A tyrosine on one of the target's helices is the landmark of this binding site, with a histidine beside it and a strand and several loops close by. The target is a STAS/SEC14 domain-containing protein from Roseivirga pacifica, and its partner is a 68-residue minibinder. Nothing here has been assayed: structures and effects on binding alike are a model's predictions.

Target sequence: MKLYCYLQLKPIKQVKFVSPIGEQIKAIDPSIIQFEADNQSDLYHLKRGVEFIEESGIILLHLDALPNEKIGPLSKLLETIRRHKKSVSVIWEGEHDMLSKTISMLNPQKEYQLNKIDWEEVKNAFAASL

Starting binder: GLSEEKQKLYNKIKEELKILPQEDYDNLLKGFEKMLESIDDLEVAKQRYDYYVKIINTMAKYYAKKAQ

Modelled complex:
């Protein structure tokens, strides 16, 4: 399975409803599953996120974080990626010191800033996945 | 409990949840109700409702794909 995972670390009033790149992800490959969560998401919803990660071969992880927000229950998703040694590439929107340390432990293939994504590289990475 | 406007959101999410298996229905409904009780701002509650609808549709799409 091909997964785009949009995670927000924000106060609930600041959580975006729509991913800023969701349409571009769909344009690259409409078979990519788009999963969204935030640091205030329901534990049951996150349980399904764990299953999506476990069944995925390649994950594009989009992190949209305010610097002082807690990772909270989203750590379950990140730990699942680490434990299963999933192939992950990361898109950064914002800066967050603790999250950056956690992400470094995942050994990401590529890391992008939101406005500097190499879309051909992303498309090719998903196309090479089986 | 819930205000009239929040009760409308609760009733709407119950209809959306019907496309999911019973376990997902029960647990997501409980999570949604707790969210409504914790949020005073109705516009925020409506935004979280729309977010839950996206979650429900993603799960339904995933289950439909697995059944094939």
């Amino acid at each position: 399975m091909k997964l785009y995972c949009y995670l927000q670390l924000k106060p609930i009033k600041q959580v975006k409803f729509v991913s800023p790149i969701g349409e571009q992800i769909k344009a690259i490959d409409p078979s990519i599953i788009q999963f969204e969560a935030d640091n205030q998401s329901d534990l049951y919803h996150l349980k399904r996120g764990v299953e999506f990660i476990e069944e995925s071969g390649i994950i594009l992880l989009h992190l949209d974080a305010l610097p002082n927000e807690k990772i909270g229950p989203l750590s379950k998703l990140l730990e699942t990626i680490r434990r299963h040694k999933k192939s992950v590439s990361v898109i950064w929107e914002g800066e967050h010191d603790m999250l950056s340390k956690t992400i470094s432990m995942l050994n990401p293939q590529k890391e992008y800033q939101l406005n500097k994504i190499d879309w051909e590289e992303v498309k090719n990475a998903f196309a090479a996945s089986l | 409990g819930l205000s009239e406007e929040k009760q409308k959101l609760y009733n709407k999410i119950k209809e959306e949840l019907k496309i999911l298996p019973q376990e997902d229905y029960d647990n997501l409904l409980k999570g949604f109700e707790k969210m409504l009780e914790s949020i005073d701002d109705l516009e925020v509650a409506k935004q979280r409702y729309d977010y839950y609808v996206k979650i429900i549709n993603t799960m339904a799409k995933y289950y439909a794909k697995k059944a094939q």

The binder's second helix lies against that tyrosine, target Tyr44, while its third helix supplies most other contacts. Each candidate is made from the working design, the best so far. Residues belong to the binder unless marked as the target's.

## Candidate 1

Three substitutions fall in helix 3: lysine 54 to histidine, tyrosine 62 to lysine and lysine 65 to tyrosine. Lys54 contacts target Phe17 and Glu36, Tyr62 rests on target Met1, Phe52 and Glu55, and Lys65 grazes target Ser31. The predicted outcome is a loss of binding. Lys62 pairs with target Glu51 and Glu55, which may not repay losing the target Met1 contact and the salt bridge from position 54.

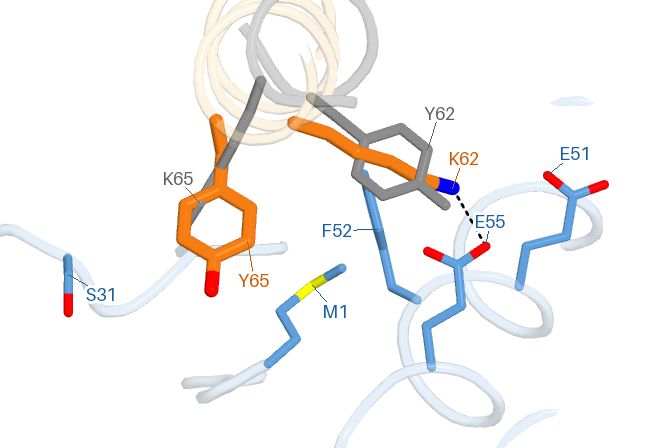
Tyrosine 62 to lysine and lysine 65 to tyrosine near target Ser31, Phe52 and Glu55, with old side chains gray, new ones orange and target residues blue. Here and below, any dashes link polar atoms that lie close in one sampled model; the description keeps to bonds found in a majority of the models.

## Candidate 2

This candidate changes aspartate 24 to methionine, valine 44 to methionine and lysine 61 to arginine. Asp24 bonds to target Tyr44 and Arg48, Val44 lies against target Ile12 and Lys13, and Lys61 skims target Pro30. Predicted target engagement is greatly reduced relative to the working design. No reliable bound arrangement emerges, so contacts cannot assign the blame.

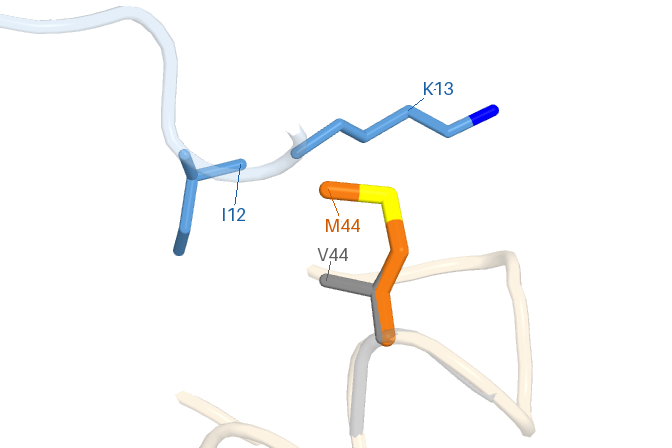
Valine 44 to methionine beside target Ile12 and Lys13, with the variant superimposed on the earlier design's pose.

## Candidate 3

Changing lysine 65 to glutamine replaces a side chain, late in helix 3, that only brushes target Ser31. The substitution greatly improves predicted binding and enters the working design. Gln65 hydrogen-bonds to the backbone of target Ser31 and leans on target Ile33. A shorter, neutral amide probably suits this exposed backbone better than a flexible, charged lysine.

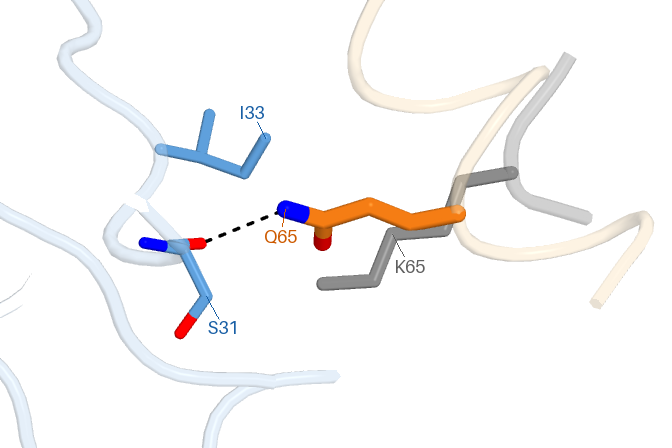
Lysine 65 to glutamine beside target Ser31 and Ile33.

## Candidate 4

In the middle of helix 3, isoleucine 55 to histidine alters a residue that sits against target His45. Given this substitution, predicted binding drops, and Ile55 stays. His55 hydrogen-bonds to target His45 and also touches target Glu36. Extra contacts need not help: in these surroundings, they may not cover the cost of stripping water from a polar ring.

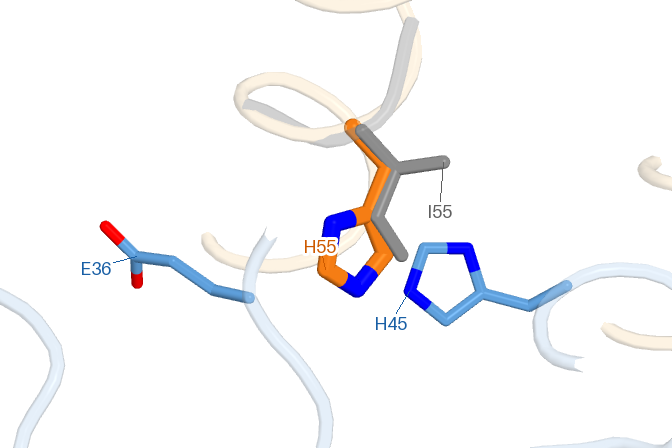
Isoleucine 55 to histidine with target Glu36 and His45.

## Candidate 5

The substitutions are glutamate 23 to isoleucine, tyrosine 52 to glutamate, lysine 54 to arginine and glutamine 65 to histidine. Glu23 pairs with target Lys47 and Arg48, and Lys54 with target Glu36. Tyr52 grazes target Asp42, and Gln65 bonds to target Ser31. The computed outcome is a large loss of binding, with no convincing placement of the binder. Lost salt bridges and a new negative charge near target Asp42 are possible causes.

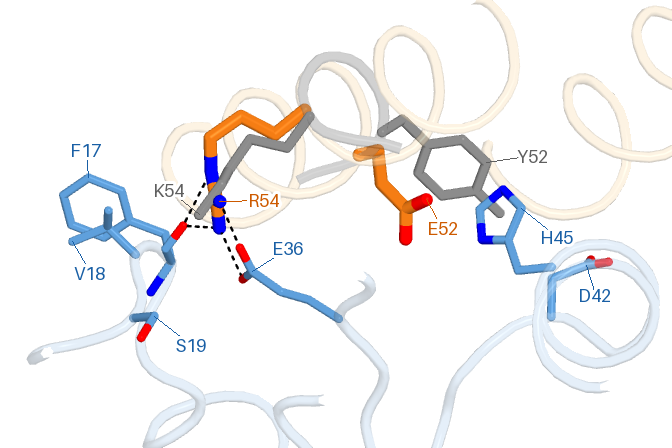
Lysine 54 to arginine and tyrosine 52 to glutamate near target Phe17, Glu36 and Asp42.

## Candidate 6

Here we change glycine 31 to serine, valine 44 to isoleucine, lysine 61 to arginine and glutamine 65 to lysine. Gly31 skims target Asp42, and Val44 meets target Ile12 and Lys13. In the working design, Lys61 and Gln65 both hydrogen-bond to the target backbone from Pro30 to Ile32. Modelled engagement is sharply reduced, and the binder's position becomes uncertain. Undoing the helpful glutamine plausibly contributes.

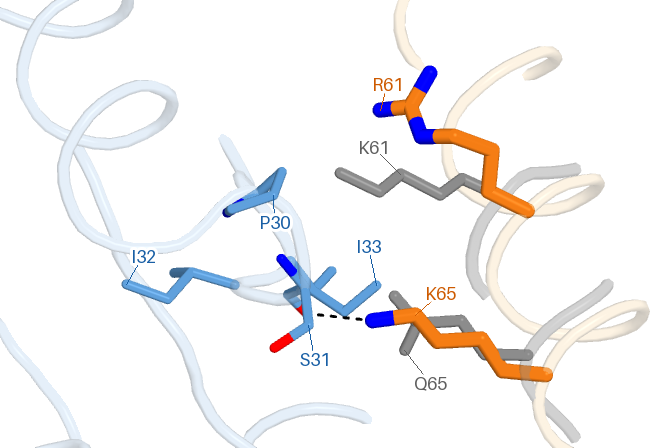
Lysine 61 to arginine and glutamine 65 to lysine along target Pro30 to Ile33.

## Candidate 7

Lysine 54 to leucine replaces a residue that lies on target Phe17, hydrogen-bonds to its backbone and forms a salt bridge with target Glu36. This substitution severely weakens predicted binding. Leu54 keeps the packing but can make neither polar interaction, suggesting that nonpolar contact alone is insufficient here.

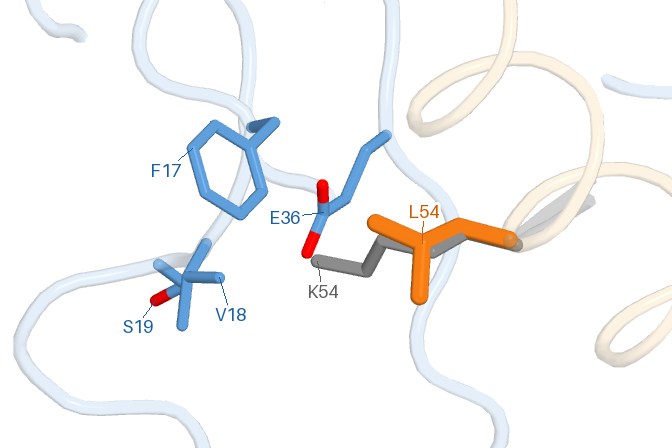
Lysine 54 to leucine near target Phe17 and Glu36.

## Candidate 8

This candidate combines lysine 8 to glutamate, tyrosine 51 to leucine and isoleucine 55 to histidine. Lys8, in helix 1, has no lasting target contact. Tyr51 touches target Glu36 and Ala37, and Ile55 touches target His45. With these substitutions, predicted binding rises, and all three are carried forward.

Leu51 meets target Phe17, and His55 hydrogen-bonds to target His45. Since His55 alone is unfavorable, its companions matter. Perhaps the smaller residue at 51, one helical turn away, lets the histidine settle better.

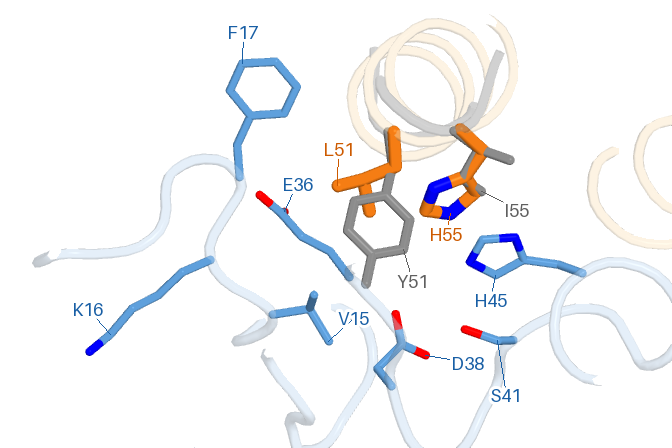
Tyrosine 51 to leucine and isoleucine 55 to histidine near target Phe17, Glu36 and His45.

## Candidate 9

Helix 2 receives glutamate 23 to aspartate, asparagine 27 to leucine and leucine 28 to isoleucine, and helix 3 receives tyrosine 62 to arginine. Glu23 pairs with target Lys47, Asn27 and Leu28 touch target Tyr44, and Tyr62 covers target Met1, Phe52 and Glu55. The expected outcome is a large loss of binding. The shorter Asp23 loses its salt bridge, while the other three keep their partners. Reduced reach at 23 and the missing ring at 62 may both count.

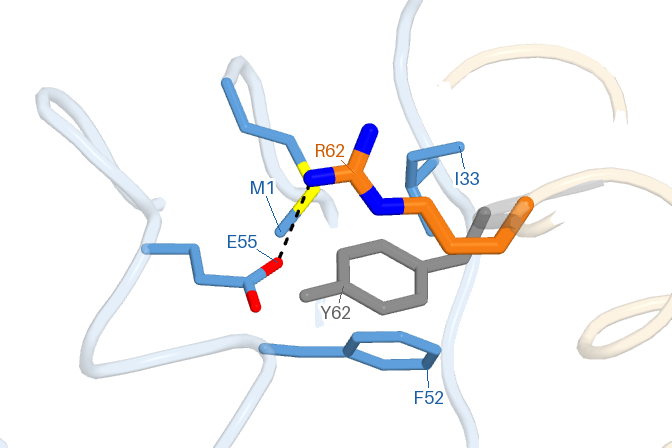
Tyrosine 62 to arginine with target Met1, Phe52 and Glu55.

## Candidate 10

Tyrosine 25 to glutamine changes a helix 2 residue with no persistent target contact. Predicted engagement is comparable to that of the working design, which keeps Tyr25. Gln25 finds no partner either, which likely explains the indifference.

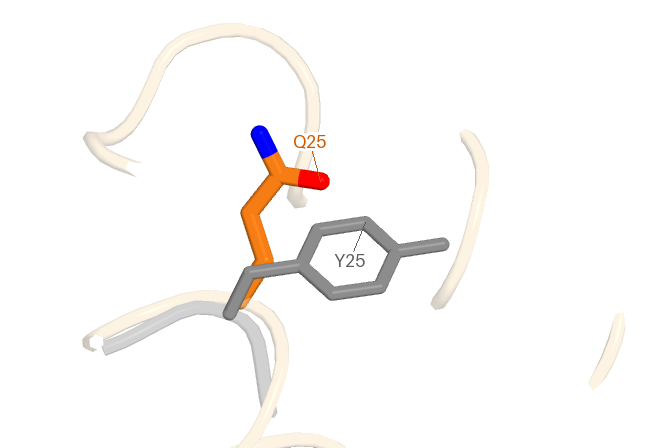
Tyrosine 25 to glutamine, with no target residue near enough to draw.

## Candidate 11

The substitutions are glycine 1 to histidine, methionine 35 to asparagine, aspartate 50 to glutamine and methionine 59 to tyrosine. Gly1 and Met35 lack stable target contacts, Asp50 touches target Phe17, and Met59 touches target Arg48. The set improves predicted binding and joins the working design.

Tyr59 keeps its contact with target Arg48 and adds packing and a hydrogen bond to target His45. Gln50 stays on target Phe17, Asn35 grazes target Ile12 and Gln40, and Tyr52 gains a hydrogen bond to target Asp42. Tyr59, with both a ring and a hydroxyl, is an attractive explanation, but no candidate isolates it.

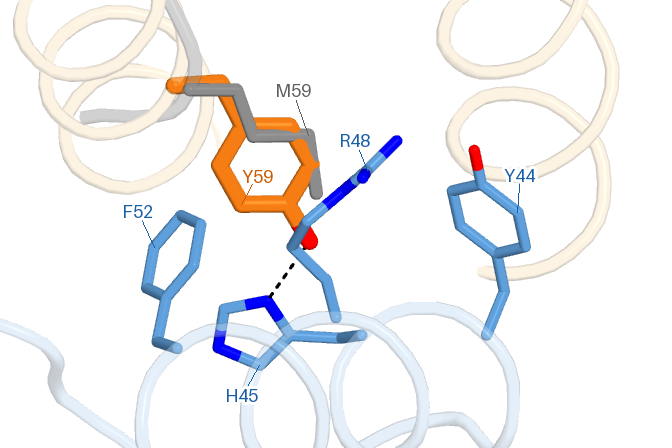
Methionine 59 to tyrosine among target Tyr44, His45, Arg48 and Phe52.

## Candidate 12

Next come glutamate 23 to asparagine, tyrosine 62 to leucine and glutamine 65 to glutamate. Glu23 contacts target Tyr44 and Lys47, Tyr62 contacts target Met1, Phe52 and Glu55, and Gln65 contacts target Ser31 and Ile33. Given these changes, modelled binding drops steeply. Asn23 forms no salt bridge, Leu62 retains only target Phe52, and Glu65, lacking an amide donor, loses its backbone hydrogen bond. The losses probably add up.

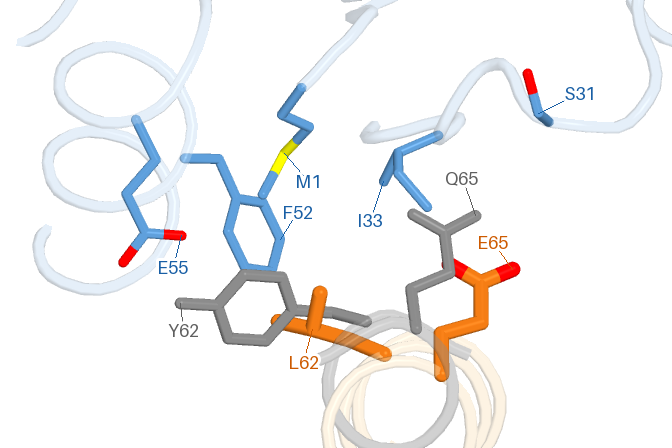
Tyrosine 62 to leucine and glutamine 65 to glutamate near target Ser31, Ile33 and Phe52.

## Candidate 13

Histidine 55 to leucine replaces the ring that touches and hydrogen-bonds to target His45. The predicted outcome is a large loss of binding. Leu55 fits against target Phe35 and His45 without that bond, and Glu23 and Asp24 lose their packing against target Tyr44. Although isoleucine does better than histidine in candidate 4, the remodelled interface seems to depend on the polar ring.

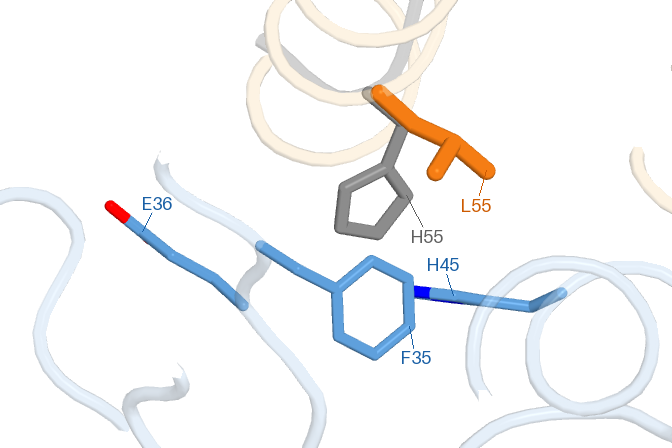
Histidine 55 to leucine with target Phe35, Glu36 and His45.

## Candidate 14

Lysine 61 to histidine alters a residue that hydrogen-bonds to the target backbone at Pro30 and Ile32 and lies along target Ser31 and Ile33. Computed engagement is about the same, and Lys61 stays. His61 preserves the packing and the bond to target Pro30, which apparently suffices.

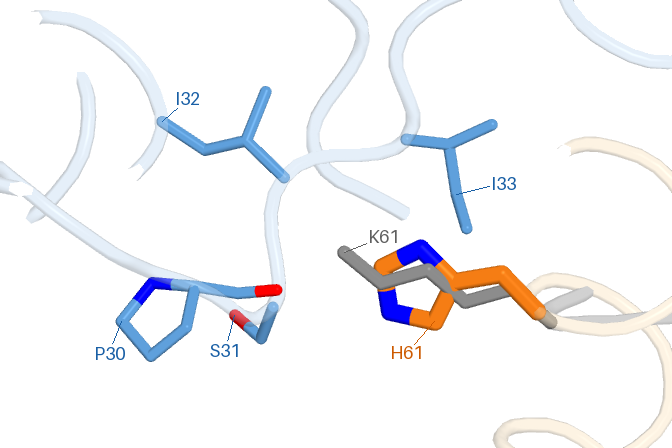
Lysine 61 to histidine along target Pro30 to Ile33.

## Candidate 15

This candidate changes asparagine 27 to tyrosine, glycine 31 to serine, valine 44 to isoleucine and histidine 55 to alanine. Asn27 touches target Tyr44, Gly31 skims target Asp42, Val44 meets target Ile12 and Lys13, and His55 bonds to target His45. The combination greatly weakens predicted binding. Ser31 gains a hydrogen bond to target Asp42, but Ala55 hardly reaches target His45 and Glu23 loses its salt bridge. These losses likely outweigh the gain.

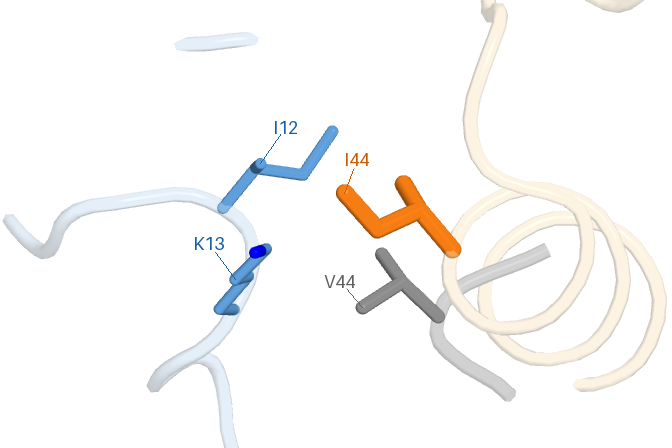
Valine 44 to isoleucine beside target Ile12 and Lys13.

## Candidate 16

Asparagine 27 to tyrosine and histidine 55 to alanine now accompany lysine 61 to arginine. The old residues contact target Tyr44, His45 and the Pro30 to Ile33 stretch, respectively. With this set, expected binding falls sharply. Arg61 keeps only the bond to target Pro30, and Tyr27 reaches target Lys47 while Glu23 loses it. The two substitutions shared with candidate 15 are suspects, though their effects cannot be separated.

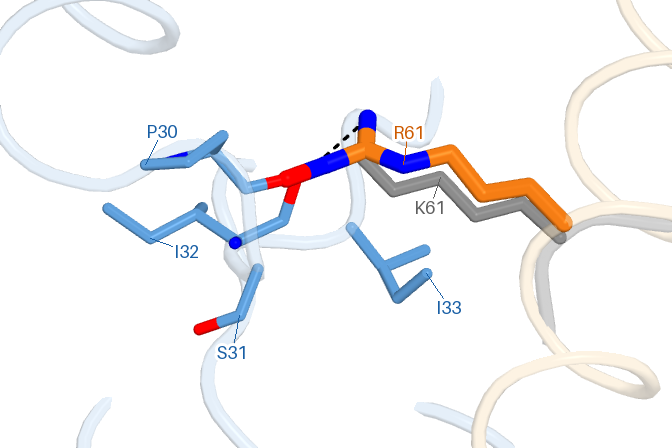
Lysine 61 to arginine along target Pro30 to Ile33.

## Candidate 17

Lysine 54 to asparagine revisits the residue linking target Phe17 and Glu36. The predicted outcome is no real change in binding, and Lys54 stays. Asn54 hydrogen-bonds to both the target Phe17 backbone and target Glu36. Set beside the leucine of candidate 7, this suggests that hydrogen bonding matters more here than positive charge.

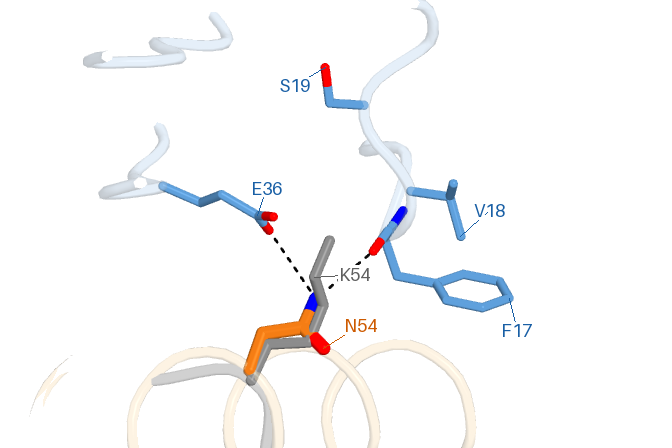
Lysine 54 to asparagine near target Phe17 and Glu36.

## Candidate 18

The substitutions are glutamate 23 to tryptophan, valine 44 to isoleucine and tyrosine 62 to phenylalanine. Glu23 contacts target Tyr44 and Lys47, Val44 meets target Ile12 and Lys13, and Tyr62 covers target Met1 and Phe52 while bonding to target Glu55. Predicted engagement is comparable, so the working design stands.

Trp23 lies on target Tyr44, Ile44 and Phe62 preserve the packing, and Lys66 gains a salt bridge to target Glu51. The charge at 23 and the hydroxyl at 62 appear dispensable, at least in this combination.

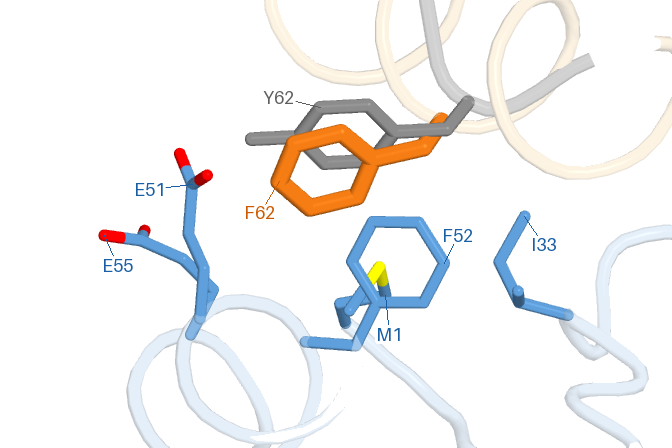
Tyrosine 62 to phenylalanine among target Met1, Glu51, Phe52 and Glu55.

## Candidate 19

Aspartate 24 to glycine changes a helix 2 residue that touches and hydrogen-bonds to target Tyr44 and pairs with target Arg48. The substitution weakens predicted binding and is set aside. Gly24 only grazes target Tyr44, and His55, Thr58 and Lys61 each lose a hydrogen bond to the target. Asp24 may therefore help position the whole binder, and glycine may also loosen the helix.

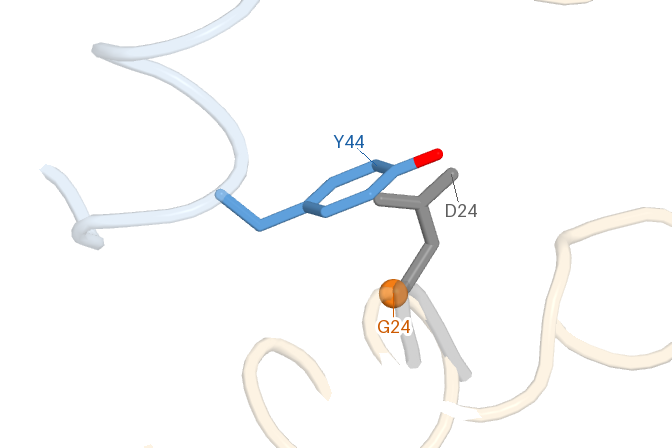
Aspartate 24 to glycine beside target Tyr44, with the old binder superimposed on the new pose.

## The resulting design

The best design overall is candidate 11, predicted to bind far better than the start, with a confidently modelled interface. It carries Gln65 from candidate 3; Glu8, Leu51 and His55 from candidate 8; and its own His1, Asn35, Gln50 and Tyr59.

Final binder: HLSEEKQELYNKIKEELKILPQEDYDNLLKGFEKNLESIDDLEVAKQRYQLYVKHINTYAKYYAQKAQ

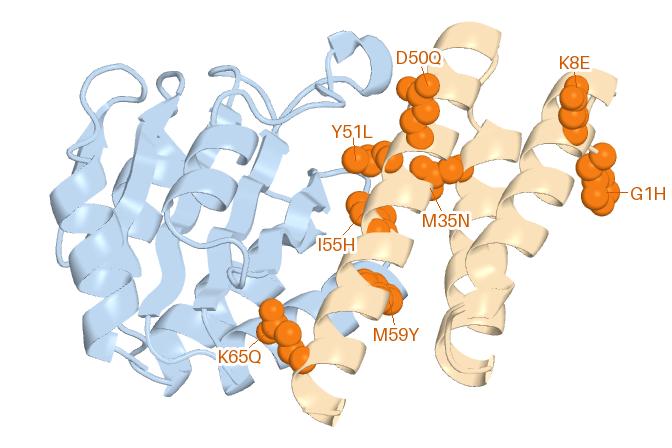
The whole final complex, with the target pale blue, the binder pale orange and side chains that differ from the start as orange spheres.

## What this target wants

On helix 2, the predictions favor aspartate at 24 for target Tyr44 and Arg48, with positions 23, 27 and 28 packed around that tyrosine. On helix 3, they favor hydrogen-bond donors facing exposed target backbone: lysine or asparagine at 54, lysine or histidine at 61, and especially glutamine at 65. They also favor His55 and Tyr59 at target His45, in the company of Leu51, and an aromatic ring at 62 against target Met1 and Phe52. Val44 provides a compact nonpolar contact with target Ile12.

The clearest things to avoid, each predicted to be costly on its own, are leucine at 54, glycine at 24, and leucine at 55 once the surrounding polar contacts are in place. Short side chains at 23, alanine at 55, arginine at 61 and nonaromatic residues at 62 are also suspect, though they appear only in combinations.